Client: The target is the PWI domain-containing protein from Rodentolepis nana.

Target sequence: MLTGSIITLTPKARQELEKWCVNKLSAFQTGNVDIPTLISVLCDMEEDQDVLECIESSFGKSQRVSNFSKAFVEKRANLMGATA

Starting nanobody, numbered sequentially: DVQLVESGGGSVQAGGSLRLSCAASGKTSRILAMGWFRQAPGKEREGVAAGFIFKRETYYADSVKGRFTVSLDNAENTVYLQMNSLKPEDTALYYCAASRRFDMDWSNPGDYDYWGQGTQVTVSS

Structure prediction before any mutation:
């Protein structure tokens, strides 16, 4: 794996992704979860499967968790310009 | 790479308290969990307490529940172990450990990627 991975989010794009995450996760029960830290961890994950598993570890398995994971991956890809 | 440095060990009489600290340095953004293990002479290393950086939930061995408290300071990349009501059977070398995994068994040494060199805790009668 190369240092500085192939494509990463710009600081502005990362900030936008984090803000988006805050809005989307506001409907979740956040009792034992440190939401700002979770978002930071998710933004650093390169693999889509790791994103899903991390969210499942935080909130349990559910369709809502699966939907968020898919939306997060798509949102990040759009911010990186990789969707085309 | 990650380096873990423990501190806070020492000798105390039964019923006393100690607070262990473990500071992580290096590529700490890859650490998702930290915990404490201990090993007494002639025994296998056993899990004591652990937590994840993104969850408030913490895990404990049955033998220390109610007496020990683990806490993580994400800003300082440091994990603490507050040990109260210490007993002679708590005497051991205490190791800090860190993991890059979130789907791990907190008490399984094999699931931790980084280890400190240990700090001695001795509890006298």
């Amino acid at each position: 794996m190369l240092t500085g991975s192939i494509i990463t989010l710009t600081p502005k794009a990362r900030q936008e992704l984090e803000k988006w995450c805050v809005n989307k996760l506001s409907a979740f029960q956040t009792g034992n979860v440190d939401i700002p830290t979770l978002i930071s961890v998710l933004c650093d994950m390169e693999e889509d499967q790791d994103v899903l598993e991390c969210i499942e570890s935080s909130f349990g398995k559910s369709q809502r968790v699966s939907n968020f994971s898919k939306a997060f991956v798509e949102k990040r890809a759009n911010l990186m310009g990789a969707t085309a | 790479d990650v380096q873990l440095v423990e501190s806070g060990g020492g000798s105390v009489q039964a019923g006393g308290s100690l607070r262990l600290s473990c500071a992580a340095s290096g590529k700490t953004s890859r650490i998702l969990a930290m915990g404490w293990f201990r090993q007494a002479p002639g025994k296998e290393r056993e899990g004591v307490a652990a937590g994840f950086i993104f969850k408030r939930e913490t895990y404990y061995a049955d033998s220390v529940k109610g007496r020990f408290t683990v806490s993580l300071d994400n800003a300082e990349n440091t994990v603490y172990l507050q040990m109260n009501s210490l007993k002679p059977e708590d005497t051991a070398l205490y190791y800090c450990a860190a993991s890059r995994r979130f789907d791990m068994d907190w008490s399984n040494p094999g699931d931790y990627d980084y280890w400190g060199q240990g700090t001695q805790v001795t509890v006298s009668s």

Consultant: Every structure and binding effect described here is a model's prediction, not a laboratory measurement.

Client: Can I53T, in the binder's CDR2, be regarded as beneficial for engaging the target?

Consultant: Yes, it is predicted to be beneficial, and this candidate becomes the reference. I53 rests against the target's helical T37 and V41, whereas the smaller threonine only grazes D34 and T37. Meanwhile CDR1 gains contacts: S29 hydrogen-bonds to target D44, R30 meets E46, and L32 meets M45. Less bulk at 53 may let that neighbouring loop settle closer.

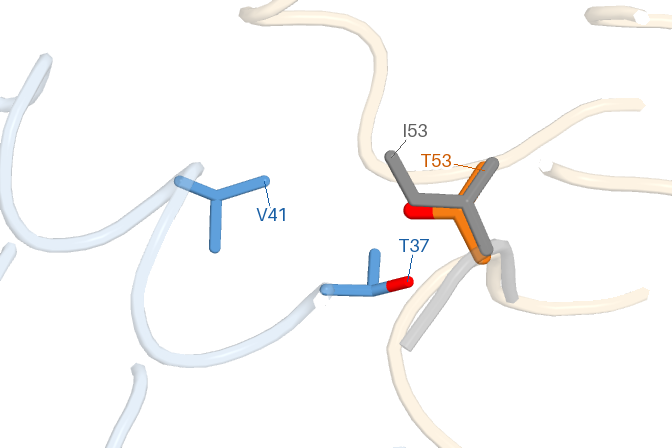
I53T beside target T37 and V41, with the old side chain gray, the new one orange and target residues blue. Each close-up shows one of several predicted models, with close polar atoms joined by dashes; only those that persist from model to model count as bonds in the text.

Client: Any binding benefit from R56H, also in CDR2?

Consultant: No predicted benefit, no harm, so the reference stays. Histidine keeps arginine's backbone-to-backbone hydrogen bond and packing with target N32. The bond to target G31's backbone goes, as does binder R30's contact with E46. Arginine's long reach seems dispensable here.

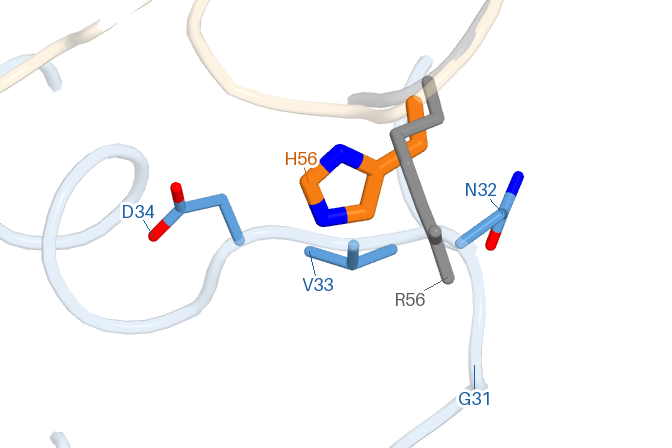
R56H with target G31, N32, V33 and D34.

Client: After F102I, in CDR3, does the binder attach better?

Consultant: Yes, it is predicted to attach better, and the edit is carried forward. Phenylalanine lies against target E53 and C54; isoleucine keeps both and adds D50. Binder R30 shifts from E46 to M45, and R56 bonds to target V33's backbone. A compact, branched hydrophobic group may fit this helical surface better than a flat ring.

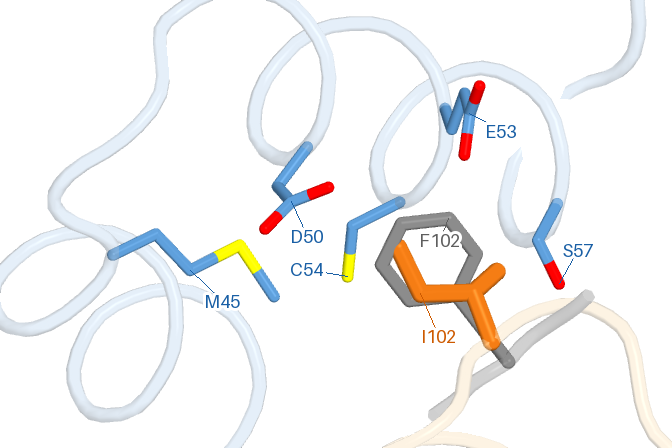
F102I with target M45, D50, E53, C54 and S57.

Client: Does E57S/I102R retain less affinity than the reference?

Consultant: Yes, far less in the prediction. Binder E57 only brushes target N32, while I102 covers D50, E53 and C54. With both replaced, the model cannot place the binder reliably. Arginine might seem suited to those acidic residues, but it replaces a hydrophobic contact with a long, charged chain. Either edit could be responsible.

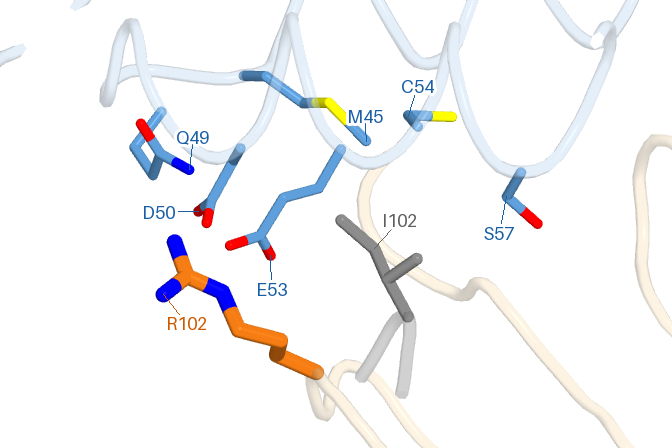
I102R laid onto the earlier design's pose, with target M45, Q49, D50, E53, C54 and S57.

Client: Can E57L, in CDR2, be considered beneficial?

Consultant: No, it is predicted to be strongly detrimental. Glutamate's faint contact with target N32 gives way to a leucine with no consistent partner. Binder R30 also loses M45, and R56 its bond to V33's backbone. These modest changes do not explain so large a drop.

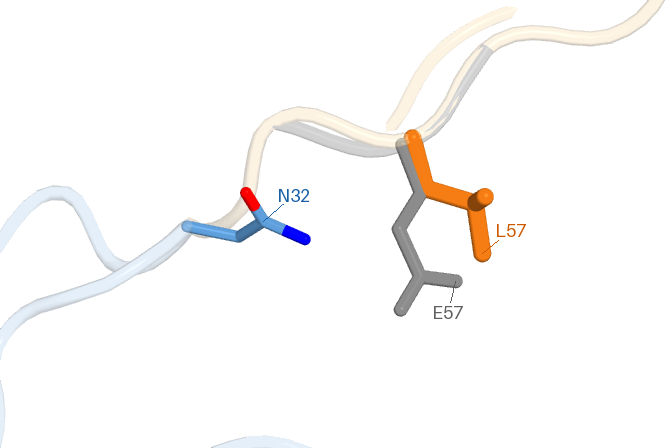
E57L with target N32.

Client: Any binding benefit from R30H, in CDR1?

Consultant: Neither benefit nor harm is predicted, and the reference stands. Arginine lies against target D44 and M45 and forms a salt bridge with D50; histidine keeps only the D44 contact. The bridge apparently adds little, as is common when charges pair near water.

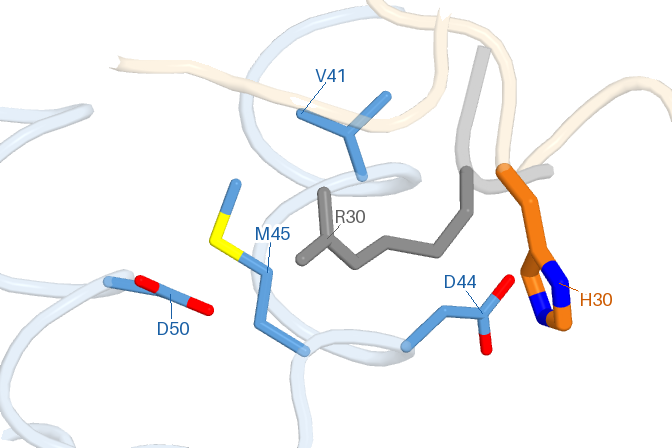
R30H with target V41, D44, M45 and D50.

Client: With T53Y/R56Y, does the binder attach better?

Consultant: No, it is predicted to attach far less well, with no dependable pose. In the reference, T53 skims target D34 and T37, and R56 hydrogen-bonds along G31, N32 and V33. The bulky tyrosines may crowd CDR2 away from that loop, though their effects cannot be separated.

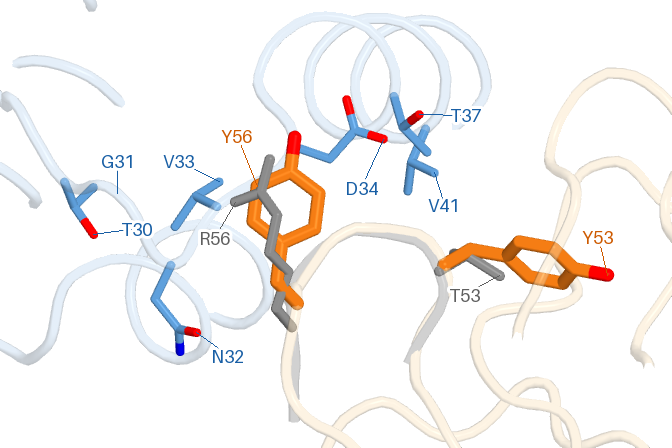
R56Y and T53Y with target T30, G31, N32, V33, D34, T37 and V41.

Client: Does I102N retain less affinity than the reference?

Consultant: Yes, much less is expected, and no reliable complex emerges. Asparagine is close to isoleucine in size but polar. This suggests that the patch at target D50, E53 and C54, despite its acidic groups, favors a nonpolar partner for the cysteine and the carbon portions of its neighbours.

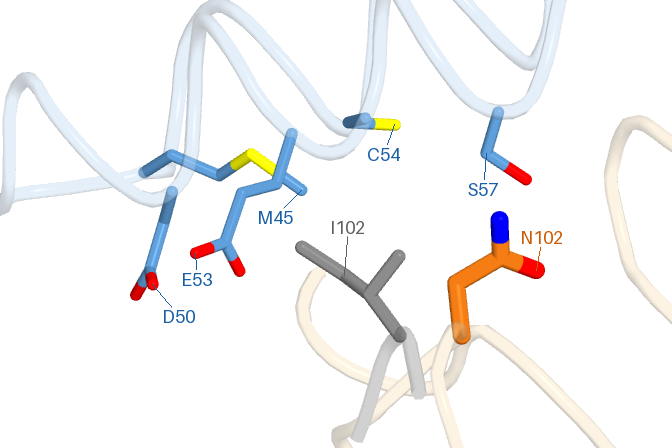
I102N laid onto the earlier design's pose, with target M45, D50, E53, C54 and S57.

Client: Can F54R, in CDR2, be regarded as beneficial?

Consultant: No, it is heavily detrimental in the model. Binder F54 shares a backbone hydrogen bond with target D34 and nestles among T37, L38, C54 and S57. With arginine, the binder's position becomes uncertain. Putting a charge into this partly hydrophobic site is probably costly.

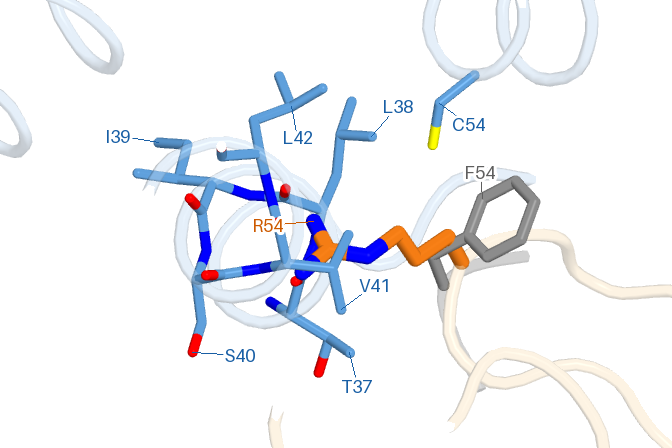
F54R laid onto the earlier design's pose, with target T37, L38, I39, S40, V41, L42 and C54.

Client: Any binding benefit from M104F/W106F, in CDR3?

Consultant: Yes, a predicted benefit, and both edits join the reference. Neither position touches the target consistently, before or after. Binder I102 gains target S57, while R30 loses M45 and R56 loses its bonds to the G31 and V33 backbones. The phenylalanines may reshape CDR3 to present I102 better, but the contacts do not settle this, and neither edit can be credited alone.

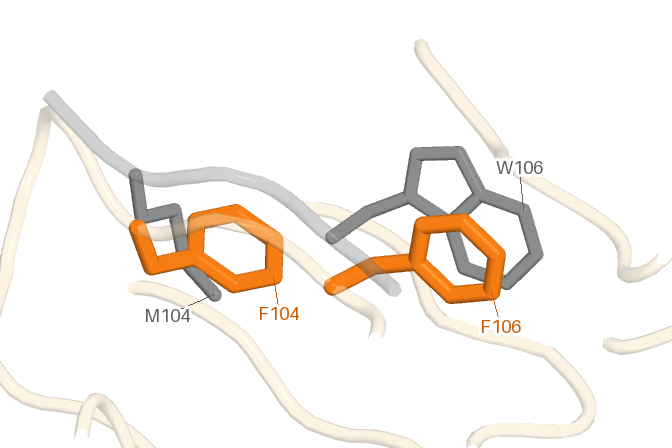
M104F and W106F, with no target residue close enough to be drawn.

Client: After K55L/R56S, in CDR2, does the binder attach better?

Consultant: No, far less well by prediction, and the pose is unresolved. Binder K55 hydrogen-bonds to target S57, including its backbone, which leucine's side chain cannot do. Serine offers much less surface than R56 for resting against target N32. Either loss, or both, could account for the result.

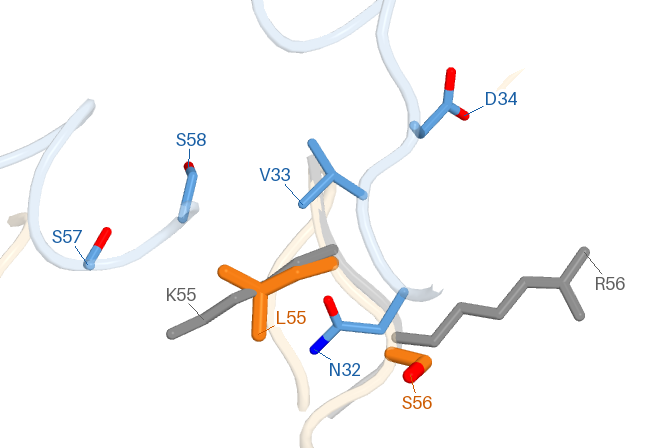
K55L and R56S with target N32, V33, D34, S57 and S58.

Client: Does I31A, in CDR1, retain less affinity than the reference?

Consultant: No, predicted affinity is about the same, so the reference is unchanged. Isoleucine and alanine both make only glancing contact with target V41, so the extra bulk seems to contribute little.

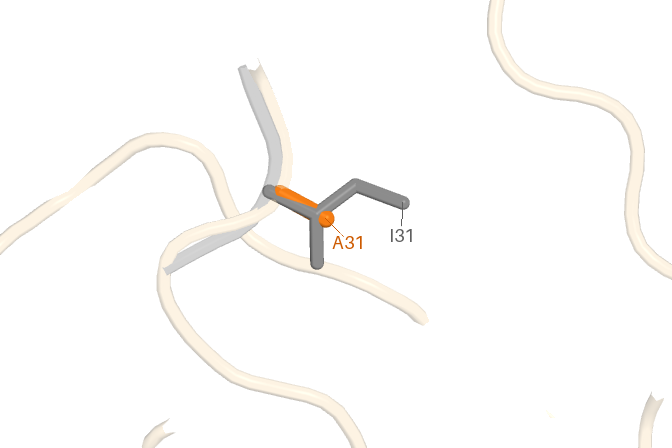
I31A, with no target residue close enough to be drawn.

Client: Can S29K/I31A be considered beneficial?

Consultant: No, it is predicted to be inconsequential and is not kept. Binder S29's hydrogen bond to target D44 becomes lysine packing there, plus a salt bridge with E46, while A31 still grazes V41. Binder R30 gives up its own E46 bridge for contacts with V41 and D44; K55 gains V33, and F54 loses target S57. Since I31A alone is neutral, the lysine seems to trade contacts without net gain.

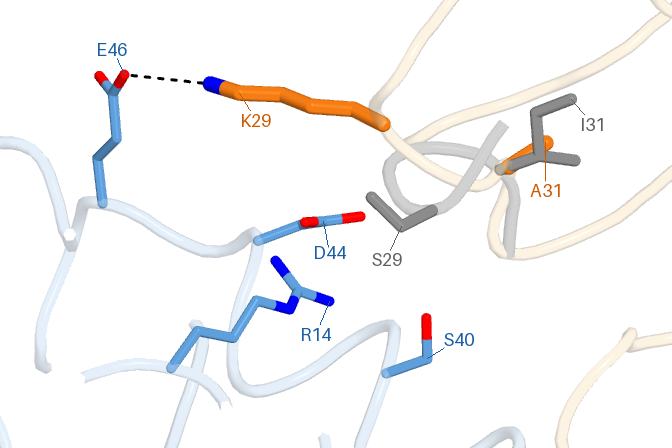
S29K and I31A with target R14, S40, D44 and E46.

Client: Any binding benefit from T53I/F54I?

Consultant: None. It is a large predicted liability. The restored I53 only brushes target T37. I54 keeps the backbone bond to D34 and the L38 contact, and gains V41, but loses phenylalanine's T37, C54 and S57. Although binder E57 now bonds to N32, CDR1 loses its S29–D44, R30–E46 and L32–V41 contacts. That echoes the starting design's sparser CDR1 contacts with I53, but the missing ring may matter too.

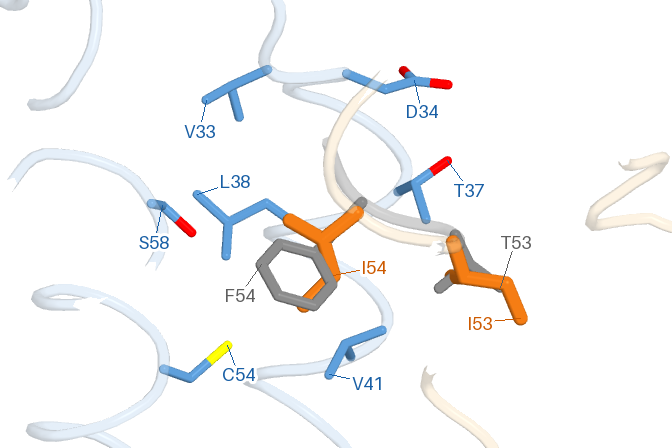
F54I and T53I with target V33, D34, T37, L38, V41, C54 and S58.

Client: With S29P/T53H, does the binder attach better?

Consultant: No, it is expected to attach far less well. Proline touches target D44 but cannot donate serine's hydrogen bond, and histidine skims D34 and T37 without threonine's light V41 contact. Binder F54 and I102 both lose target S57, though R30 gains a bridge to D50 and R56 a bond to G31. A stiffened CDR1 or added bulk at 53 could be the cause.

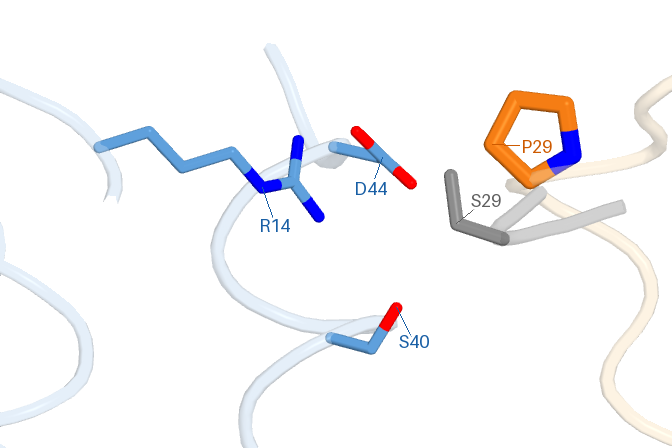
S29P with target R14, S40 and D44.

Client: Does R30K/F54L retain less affinity than the reference?

Consultant: Yes, far less is predicted, with no trustworthy placement. Lysine preserves the charge that binder R30 pairs with target E46, while leucine lacks the broad ring that spans T37, L38, C54 and S57. Since position 30 tolerates histidine in an earlier reference, F54L is the likelier cause, though it is not isolated.

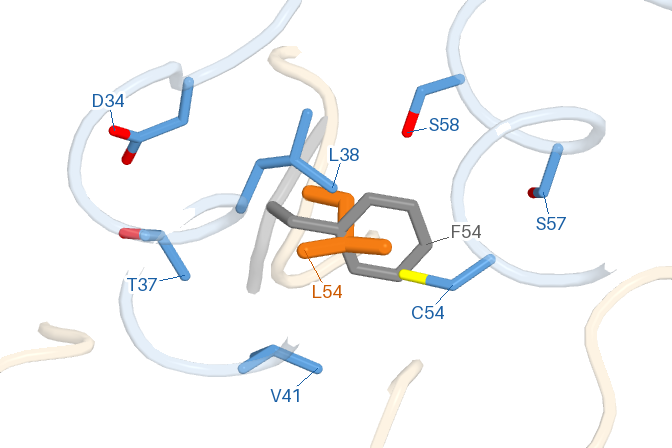
F54L with target D34, T37, L38, V41, C54, S57 and S58.

Client: Which design comes out best overall?

Consultant: The one carrying I53T/F102I/M104F/W106F. It is predicted to bind far better than the start, with a confidently modelled interface.

Final sequence: DVQLVESGGGSVQAGGSLRLSCAASGKTSRILAMGWFRQAPGKEREGVAAGFTFKRETYYADSVKGRFTVSLDNAENTVYLQMNSLKPEDTALYYCAASRRIDFDFSNPGDYDYWGQGTQVTVSS

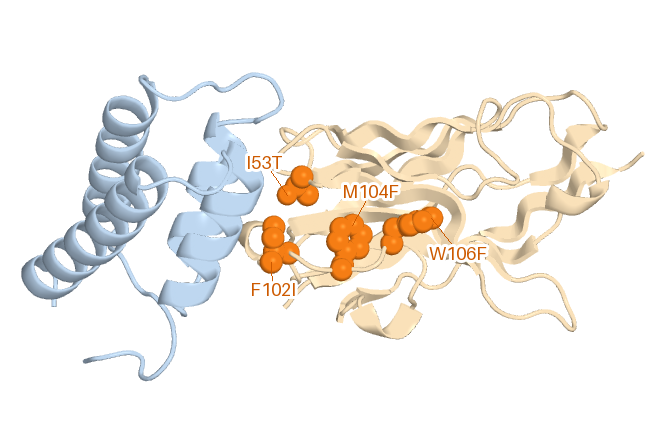
The whole final complex, with the target pale blue, the binder pale orange and side chains that differ from the start as orange spheres.

Client: What does this target want from a binder?

Consultant: The predictions favor hydrophobic anchors with polar contacts around them. Binder F54 supplies an aromatic ring against target T37, L38, C54 and S57, and I102 a compact nonpolar group against E53, C54 and S57. Binder L32 covers V41 and M45. They also favor a small threonine at 53 and the phenylalanine pair at 104 and 106, which probably act indirectly.

Around the anchors, the backbones of binder 54 and 56 pair with target D34 and N32, K55 hydrogen-bonds to S57, and framework N74 bonds to D34 and T37. Binder S29 and R30 meet the acidic D44 and E46. There is some freedom at the edges: lysine at 29, alanine at 31 and histidine at 30 or 56 are tolerated without gain.

The predictions argue against arginine at 54, asparagine at 102 and leucine at 57. On the weaker evidence of paired edits, they also discourage aliphatic replacements for F54, arginine at 102, bulky residues at 53, proline at 29, and removing the long polar side chains at 55 and 56 together.